# An antibody Fv against a CoA binding domain protein

The surface this antibody covers belongs to a CoA binding domain protein from Bacillota. It is made of loops and neighboring helices, with charged side chains beside hydrophobic patches. The structures and the effect of every swap are computed predictions, not measurements.

Target: MTIQQALDQKVWAVIGATDKTEKFGYKIYKCLKDHGYEVYPVNPNVAEVDGDKCYSSLSALPVVPAVVDFVVPESAGLAALDECKELGISTVWLQPGADKPSVVEKAHALNLHVIQDCVLVQLP

Starting design: VH: EVQLVQSGAEVKKPGASVKVSCKASGYYFTIYSIHWVRQAPGQGLEWIGGIWPDNGKTKYRQKFQGRVTMTADTSTSTVYMELSSLRSEDTAVYYCARVNENMASYYDTSWLDVWGQGTLVTVSS VL: DVQVTQSPSSLSASVGDRVTITCRSSQSHSDSDGDAYLSWYLHKPGKAPQLLIYEASNRASGVPDRFSGSGSGTDFTLTISSLQPEDFATYYCMQGYDGIFTFGQGTKVEIK

Folding the sequences together gives this model.
């Protein structure tokens, strides 16, 4: 799957979205929302992001996203990959820093489509 | 290609102010902060402060607090650093640099990935 | 206040030598493995500084394989495995944390 093919998908989730406006988890969520994507913020420690309900996990989402954007550290990313596989989510977008070798290797081992890029660069 | 292009050399008298520009190109200007670093003759590199262009937030080294002002113009993708009440020890080459960081870290860790060519500011009576 | 100290302050070496520069921070970030905060820069007279290593051990794009970084906590090392004539420069480490940057004092590498 190419970067453009992923960007053509309408339903996204951002794992590591946050209400702290200086953090990239907020900026990435806001960028997708402002570009018209159906995007869901996921963070077990946050109730709302940019005034929208934030979900505790991927399994708590009301829909199955086509693309999951990862903006979390290694351990959280490894756990979220298992959740992606269980839910039938086939495409993961690893932001800079979320793409540690272990996370990339596990995503490939699970036969997930892996994109290593930054949404903020692709959607200015 | 990513570039930071700075304004030209300046000669100033003690007590004056200087305003140095840094024009960014080749990337989306508001994604990355721009910070300023100087090197006085015979000295090492010294961080002055930085600006986040998306919201105009600034952070300054305590030594410069009250004398430095950084601003950003998103319409021209340009950052400005103004240093006031100049003294002879402010004679230095001033660099702007783009800050990159690990977006996914719980820690706010960062580094300076692209640098401007430098601007010599000479303060002499 | 964080202090970052490099050793040595200067050195002379021949082409082909292995060169090691160390960097010590006065404060480790308590929640860190250490390797995410430190970067290394090369600076030649009349030129802008150039990023060599970020997050303690990652080579920046276009940086030759002879440059490597290691370390964690408070102690970090830059190694040049086989010194080349173009490697004559002053090298700086820098700790970048929470939008605050602290440079080491620099290490001048002279080629004999």
């Amino acid at each position: 799957m190419t970067i453009q093919q992923a960007l053509d998908q309408k339903v996204w989730a951002v794992i590591g979205a946050t209400d702290k406006t200086e953090k990239f988890g907020y900026k990435i969520y806001k960028c997708l929302k402002d570009h018209g994507y159906e995007v869901y913020p996921v963070n077990p420690n946050v109730a709302e992001v940019d005034g929208d309900k934030c979900y505790s996990s991927l399994s708590a989402l009301p829909v199955v996203p086509a693309v999951v954007d990862f903006v979390v550290p290694e351990s959280a990313g490894l756990a979220a990959l298992d959740e992606c596989k269980e839910l039938g989510i086939s495409t993961v977008w690893l932001q800079p820093g979320a793409d540690k070798p272990s996370v990339v290797e596990k995503a490939h081992a699970l036969n997930l489509h892996v994109i290593q890029d930054c949404v903020l660069v692709q959607l200015p | 290609e990513v570039q930071l292009v700075q304004s030209g050399a300046e000669v100033k008298k003690p007590g004056a102010s200087v305003k140095v520009s840094c024009k960014a190109s080749g990337y989306y200007f508001t994604i990355y902060s721009i910070h300023w670093v100087r090197q006085a003759p015979g000295q090492g590199l010294e961080w002055i402060g930085g600006i986040w262009p998306d919201n105009g937030k600034t952070k300054y080294r305590q030594k410069f607090q009250g004398r430095v002002t950084m601003t950003a113009d998103t319409s021209t993708s340009t950052v400005y650093m103004e240093l006031s009440s100049l003294r002879s020890e402010d004679t230095a080459v001033y660099y702007c640099a783009r800050v990159n960081e690990n977006m996914a870290s719980y820690y706010d860790t960062s580094w300076l990935d692209v640098w401007g060519q430098g601007t010599l500011v000479t303060v002499s009576s | 206040d964080v202090q970052v100290t490099q050793s040595p302050s200067s050195l002379s070496a021949s082409v082909g030598d292995r060169v090691t520069i160390t960097c010590r921070s006065s404060q480790s970030h308590s929640d860190s493995d250490g390797d995410a905060y430190l970067s290394w820069y090369l600076h030649k007279p009349g030129k802008a500084p150039q990023l060599l290593i970020y997050e303690a051990s990652n080579r920046a794009s276009g940086v030759p394989d002879r440059f490597s970084g290691s370390g964690s906590g408070t102690d970090f090392t830059l190694t040049i495995s086989s010194l080349q004539p173009e490697d004559f420069a002053t090298y700086y480490c820098m700790q970048g944390y929470d939008g605050i940057f602290t440079f080491g004092q620099g290490t001048k590498v002279e080629i004999k």

Numbering runs sequentially along each chain. Binder residues are marked VH or VL, and all others are the target's.

At the start, CDR-H3 lies against Phe24, Val71 to Pro73, and Pro96 to Ala98. VH Ile31 rests on Leu120 and Val121, while VH Asp54 and VH Asp108 form salt bridges with Lys27 and Lys23, respectively. Each mutant is made from the best design so far and compared with it.

## The middle of CDR-H3

Q: What happens with VH Met103Ile, which trades one hydrophobic side chain for another?

A: The modelled interface deteriorates sharply. Methionine lies against Phe24, Pro96 and Cys118, and its backbone hydrogen-bonds to that of Pro96. With isoleucine, the antibody cannot be placed reliably. A side chain branched near the backbone may be unable to follow methionine's flexible path.

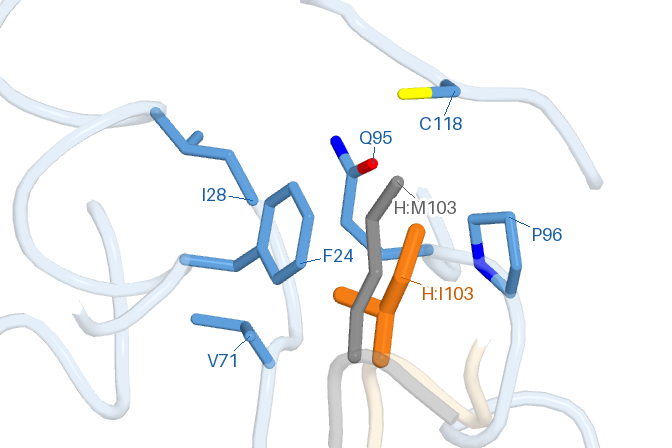
VH Met103Ile laid onto the earlier pose near Phe24, Pro96 and Cys118, with the old side chain gray, the new one orange and target residues blue. Throughout, dashed lines are the polar contacts of just the one model drawn; the discussion ignores those that don't recur across predictions.

Q: How does VH Ser105Glu fare?

A: It is disfavored by the calculation. Serine only grazes Lys23, and the mutant has no dependable pose. Glutamate might seem a natural partner for lysine, but its size or charge apparently does not suit this spot.

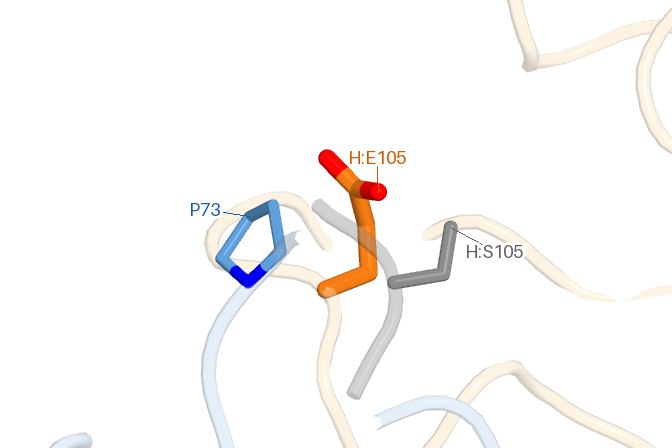
VH Ser105Glu beside target Pro73.

## CDR-L3 and the edges of the interface

Q: What about VL Tyr97Asp + Gly99Tyr?

A: Predicted binding is improved, and both swaps are kept. VL position 97 makes no lasting target contact before or after. Neither does VL Gly99, but the tyrosine replacing it leans on Glu22 and hydrogen-bonds to its backbone. VH Trp52 also comes to rest on Glu22. These contacts are a plausible explanation, though neither swap is tested alone.

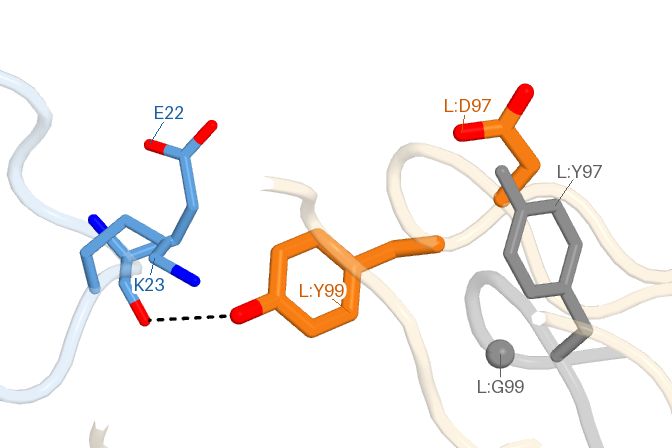
VL Tyr97Asp + Gly99Tyr with target Glu22 and Lys23.

Q: What does VH Asn102Asp, in CDR-H3, do?

A: It is computed to be favorable and carries forward. Both residues only brush Gly97 and Lys100, but aspartate's negative charge may complement the lysine without adding bulk. Elsewhere, VH Met103 gains contact with Gln95, while VH Ser105 loses a backbone hydrogen bond to Lys23. Packing is also lost between VH Asp108 and Lys23, and between VL Asp33 and Pro73.

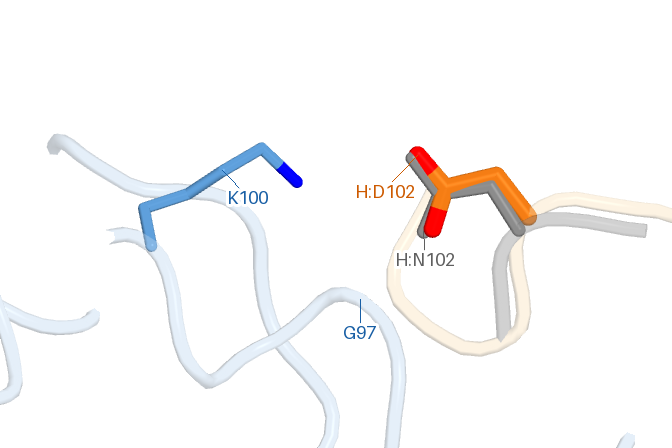
VH Asn102Asp with target Gly97 and Lys100.

Q: And VH Ser33Ala, in CDR-H1?

A: Predicted binding is reduced, so serine stays. Neither residue touches the target consistently, and the contacts leave this result unexplained.

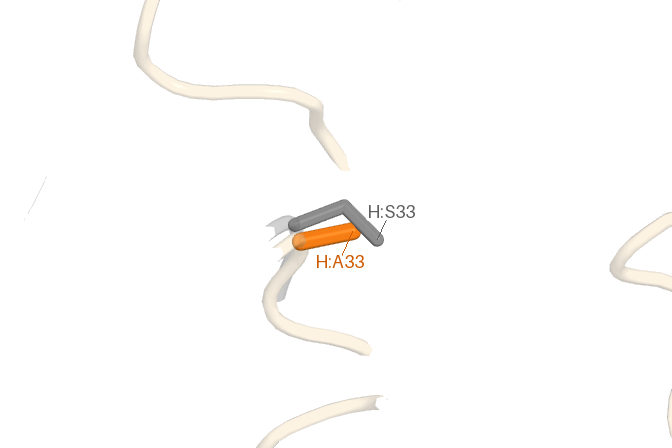
VH Ser33Ala, with no target residue close enough to draw.

## CDR-H3 along the target's loops

Q: What follows from VH Ala104Val?

A: The modelled interface deteriorates. Alanine nestles among Val71, Val72, Gly97 and Ala98, and valine keeps these neighbors while adding Pro73. More contact need not mean a better fit: the extra methyl groups probably crowd a tight space.

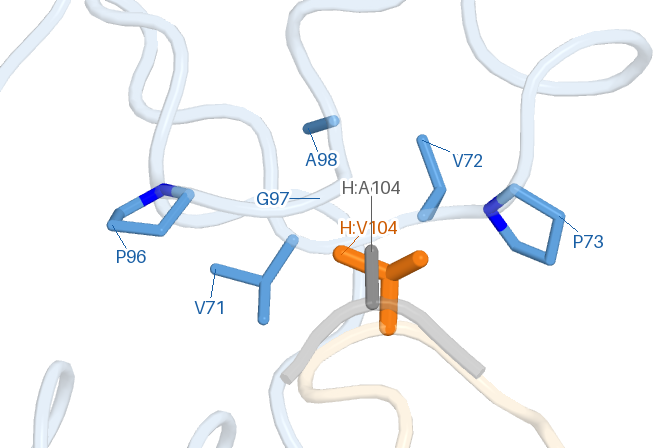
VH Ala104Val between target Val71 to Pro73 and Pro96 to Ala98.

Q: What if the swap is VH Ala104Asp instead?

A: The calculation strongly disfavors it. The pose shifts, and aspartate lies against Val72 and Pro73 with a backbone hydrogen bond to Lys23, giving up alanine's contacts with Val71, Gly97 and Ala98. A small, mostly nonpolar site probably resists both the bulk and the charge.

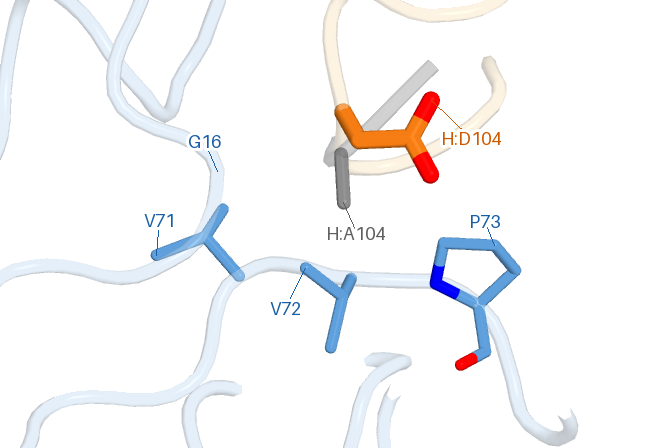
VH Ala104Asp near target Val71, Val72 and Pro73, with the old binder laid onto the new pose.

Q: How does VH Ser105Tyr + Tyr107Lys turn out?

A: Predicted binding is greatly reduced. Where serine skims Lys23 and Pro73, tyrosine reaches Asn43 and Asn45 in a shifted pose. VH position 107 keeps its backbone hydrogen bond to Lys23, and VH Asp102 gains one. VH Met103 trades Gln95 and Pro96 for Val71 and Gly97, and VH Ala104 loses Val71. The pair seems to unseat the loop, and either swap could contribute.

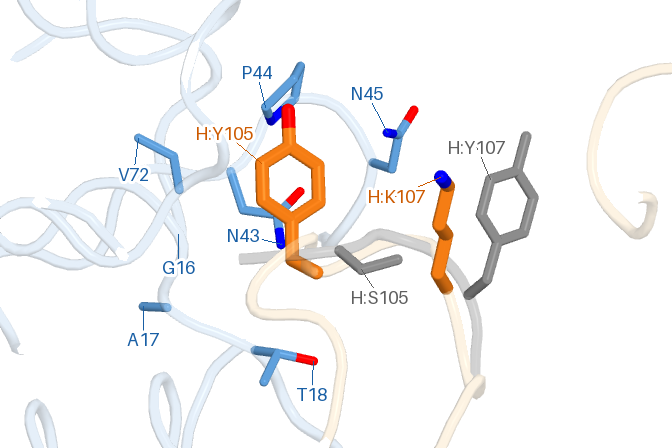
VH Ser105Tyr + Tyr107Lys near target Asn43, Pro44 and Asn45, with the old binder laid onto the new pose.

Q: What about VH Ser105Met on its own?

A: It is computed to be very unfavorable. Methionine keeps serine's faint contact with Lys23, loses that with Pro73 and gains nothing. Taken with the glutamate and tyrosine mutants, this suggests that the position needs a small residue.

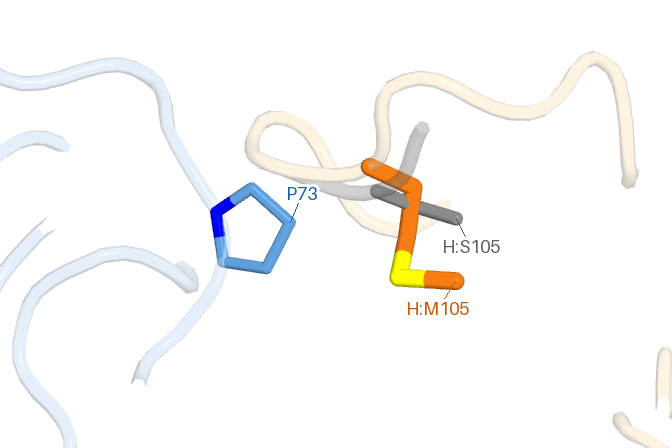
VH Ser105Met beside target Pro73.

Q: What does an aromatic ring do in VH Met103Tyr?

A: The modelled interface deteriorates badly. Methionine contacts Phe24, Gln95 and Pro96, whereas tyrosine meets Phe24 and Val71 as the antibody moves. VH Ile31 gains Cys118, but VH Glu101 loses Phe24, and VH Ala104 loses Val71 and Gly97. As with isoleucine, shape is the likely problem.

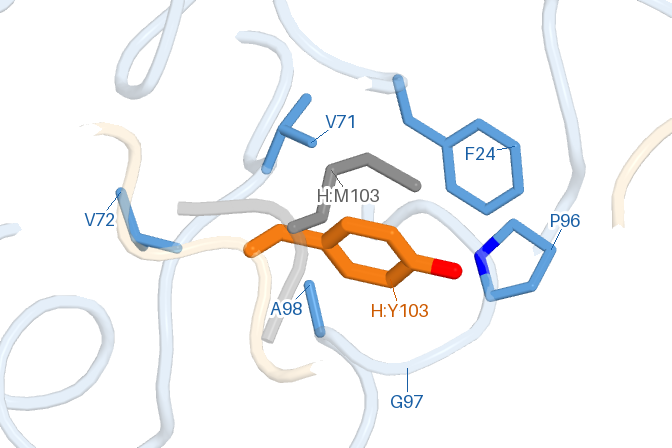
VH Met103Tyr near target Phe24, Val71 and Pro96, with the old binder laid onto the new pose.

## Around Pro73 and Glu22

Q: What is the effect of VH Tyr106Leu + VL Tyr99Lys?

A: This mutant is heavily disfavored by the calculation. It removes the VH ring that rests on Pro73 and the VL ring that engages Glu22, and no trustworthy pose remains. Flat aromatic surfaces may matter at either site or both.

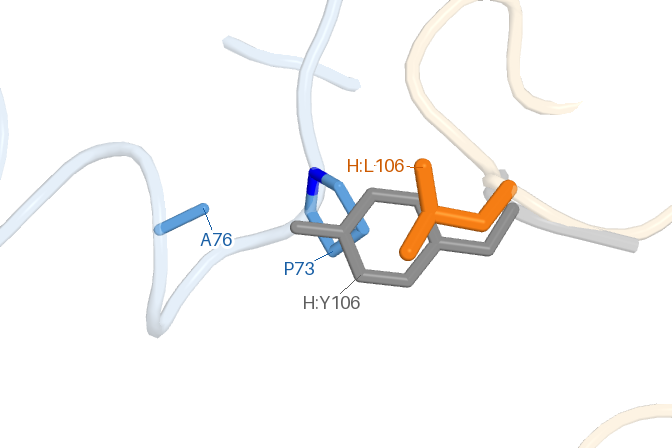
VH Tyr106Leu with target Pro73 and Ala76.

Q: And VH Trp52His + Tyr106Trp, which exchanges rings for other rings?

A: Predicted binding is sharply reduced. Beforehand, VH Trp52 lies against Glu22 and VH Tyr106 against Pro73. Afterward, the placement is too uncertain to read. Histidine may cover too little or tryptophan may need too much room, but the effects cannot be separated.

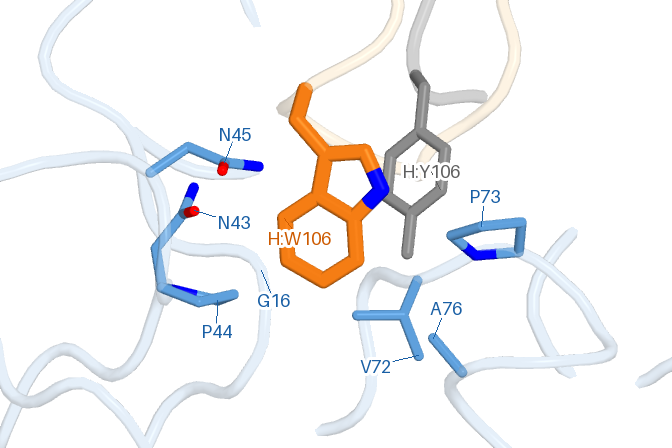
VH Tyr106Trp near target Asn43 to Asn45, Val72, Pro73 and Ala76.

## CDR-H1 and the base of CDR-H3

Q: How does VH Tyr28Thr + Val99Gln fare?

A: The modelled interface improves, and the pair joins the best design so far. Tyrosine sits against Val121, while the smaller threonine only skims Leu120 and Val121. VH position 99 has no persistent target contact in either form, yet VH Ser105 regains its backbone hydrogen bond to Lys23. The benefit may come indirectly from how CDR-H3 settles, and neither swap can be credited alone.

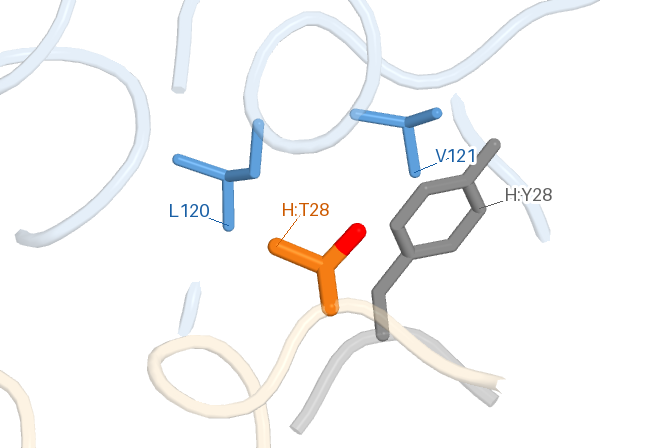
VH Tyr28Thr with target Leu120 and Val121.

Q: What happens when VH Asn100Gly removes a side chain?

A: It is favored by the calculation and is kept. Neither residue makes steady contact with the target, but the surroundings change. VH Tyr32 and VH Gln99 now meet Phe24, and VH Lys59 forms a salt bridge with Glu22. Meanwhile, VH Glu101 loses Phe24 and its salt bridge to Lys23, and VH Met103 loses Gln95. Glycine's backbone freedom may permit this rearrangement.

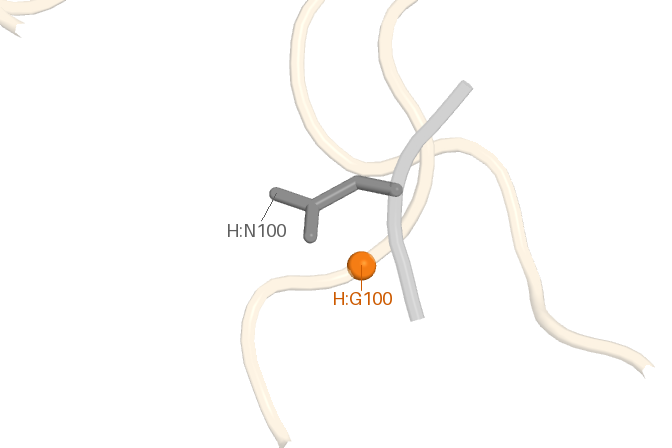
VH Asn100Gly, with no target residue close enough to draw.

## The whole interface

The best design overall carries VH Tyr28Thr + Val99Gln + Asn100Gly + Asn102Asp and VL Tyr97Asp + Gly99Tyr. Its predicted binding is greatly improved over the start, and its interface is modelled with confidence.

Final design: VH: EVQLVQSGAEVKKPGASVKVSCKASGYTFTIYSIHWVRQAPGQGLEWIGGIWPDNGKTKYRQKFQGRVTMTADTSTSTVYMELSSLRSEDTAVYYCARQGEDMASYYDTSWLDVWGQGTLVTVSS VL: DVQVTQSPSSLSASVGDRVTITCRSSQSHSDSDGDAYLSWYLHKPGKAPQLLIYEASNRASGVPDRFSGSGSGTDFTLTISSLQPEDFATYYCMQGDDYIFTFGQGTKVEIK

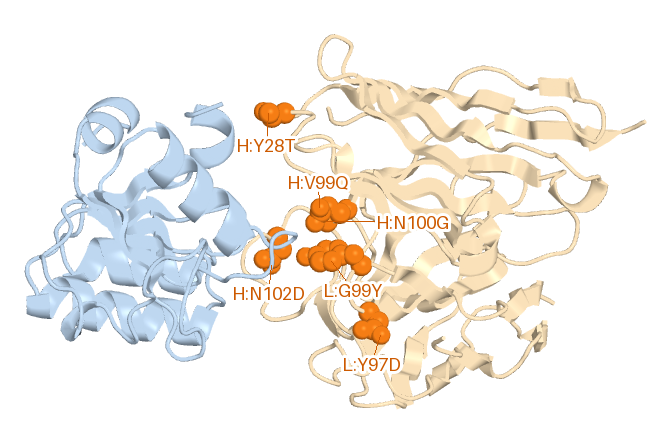
The final complex, with the target pale blue, the binder pale orange and side chains that differ from the start as orange spheres.

The predictions favor a closely fitted CDR-H3. That means flexible VH Met103 against Phe24, Pro96 and Cys118, tiny VH Ala104 between the Val71 and Gly97 loops, and small VH Ser105. They also support keeping VH Tyr106 on Pro73, though it is changed only in paired swaps. At the loop's base, they favor glycine at VH position 100.

Around this core, the favored design covers Phe24 with VH Ile31, VH Tyr32 and VH Gln99. Acidic residues meet the target's lysines: VH Asp54 pairs with Lys27, VH Asp102 with Lys100, and VH Asp108 with Lys20 and Lys23. Glu22 is met by the rings of VH Trp52 and VL Tyr99 and the positive charges of VH Lys57 and VH Lys59, although the like-charged VL Asp98 remains close.

What the predictions most clearly advise against is a branched or aromatic replacement at VH position 103, or added bulk, charged or not, at VH positions 104 and 105.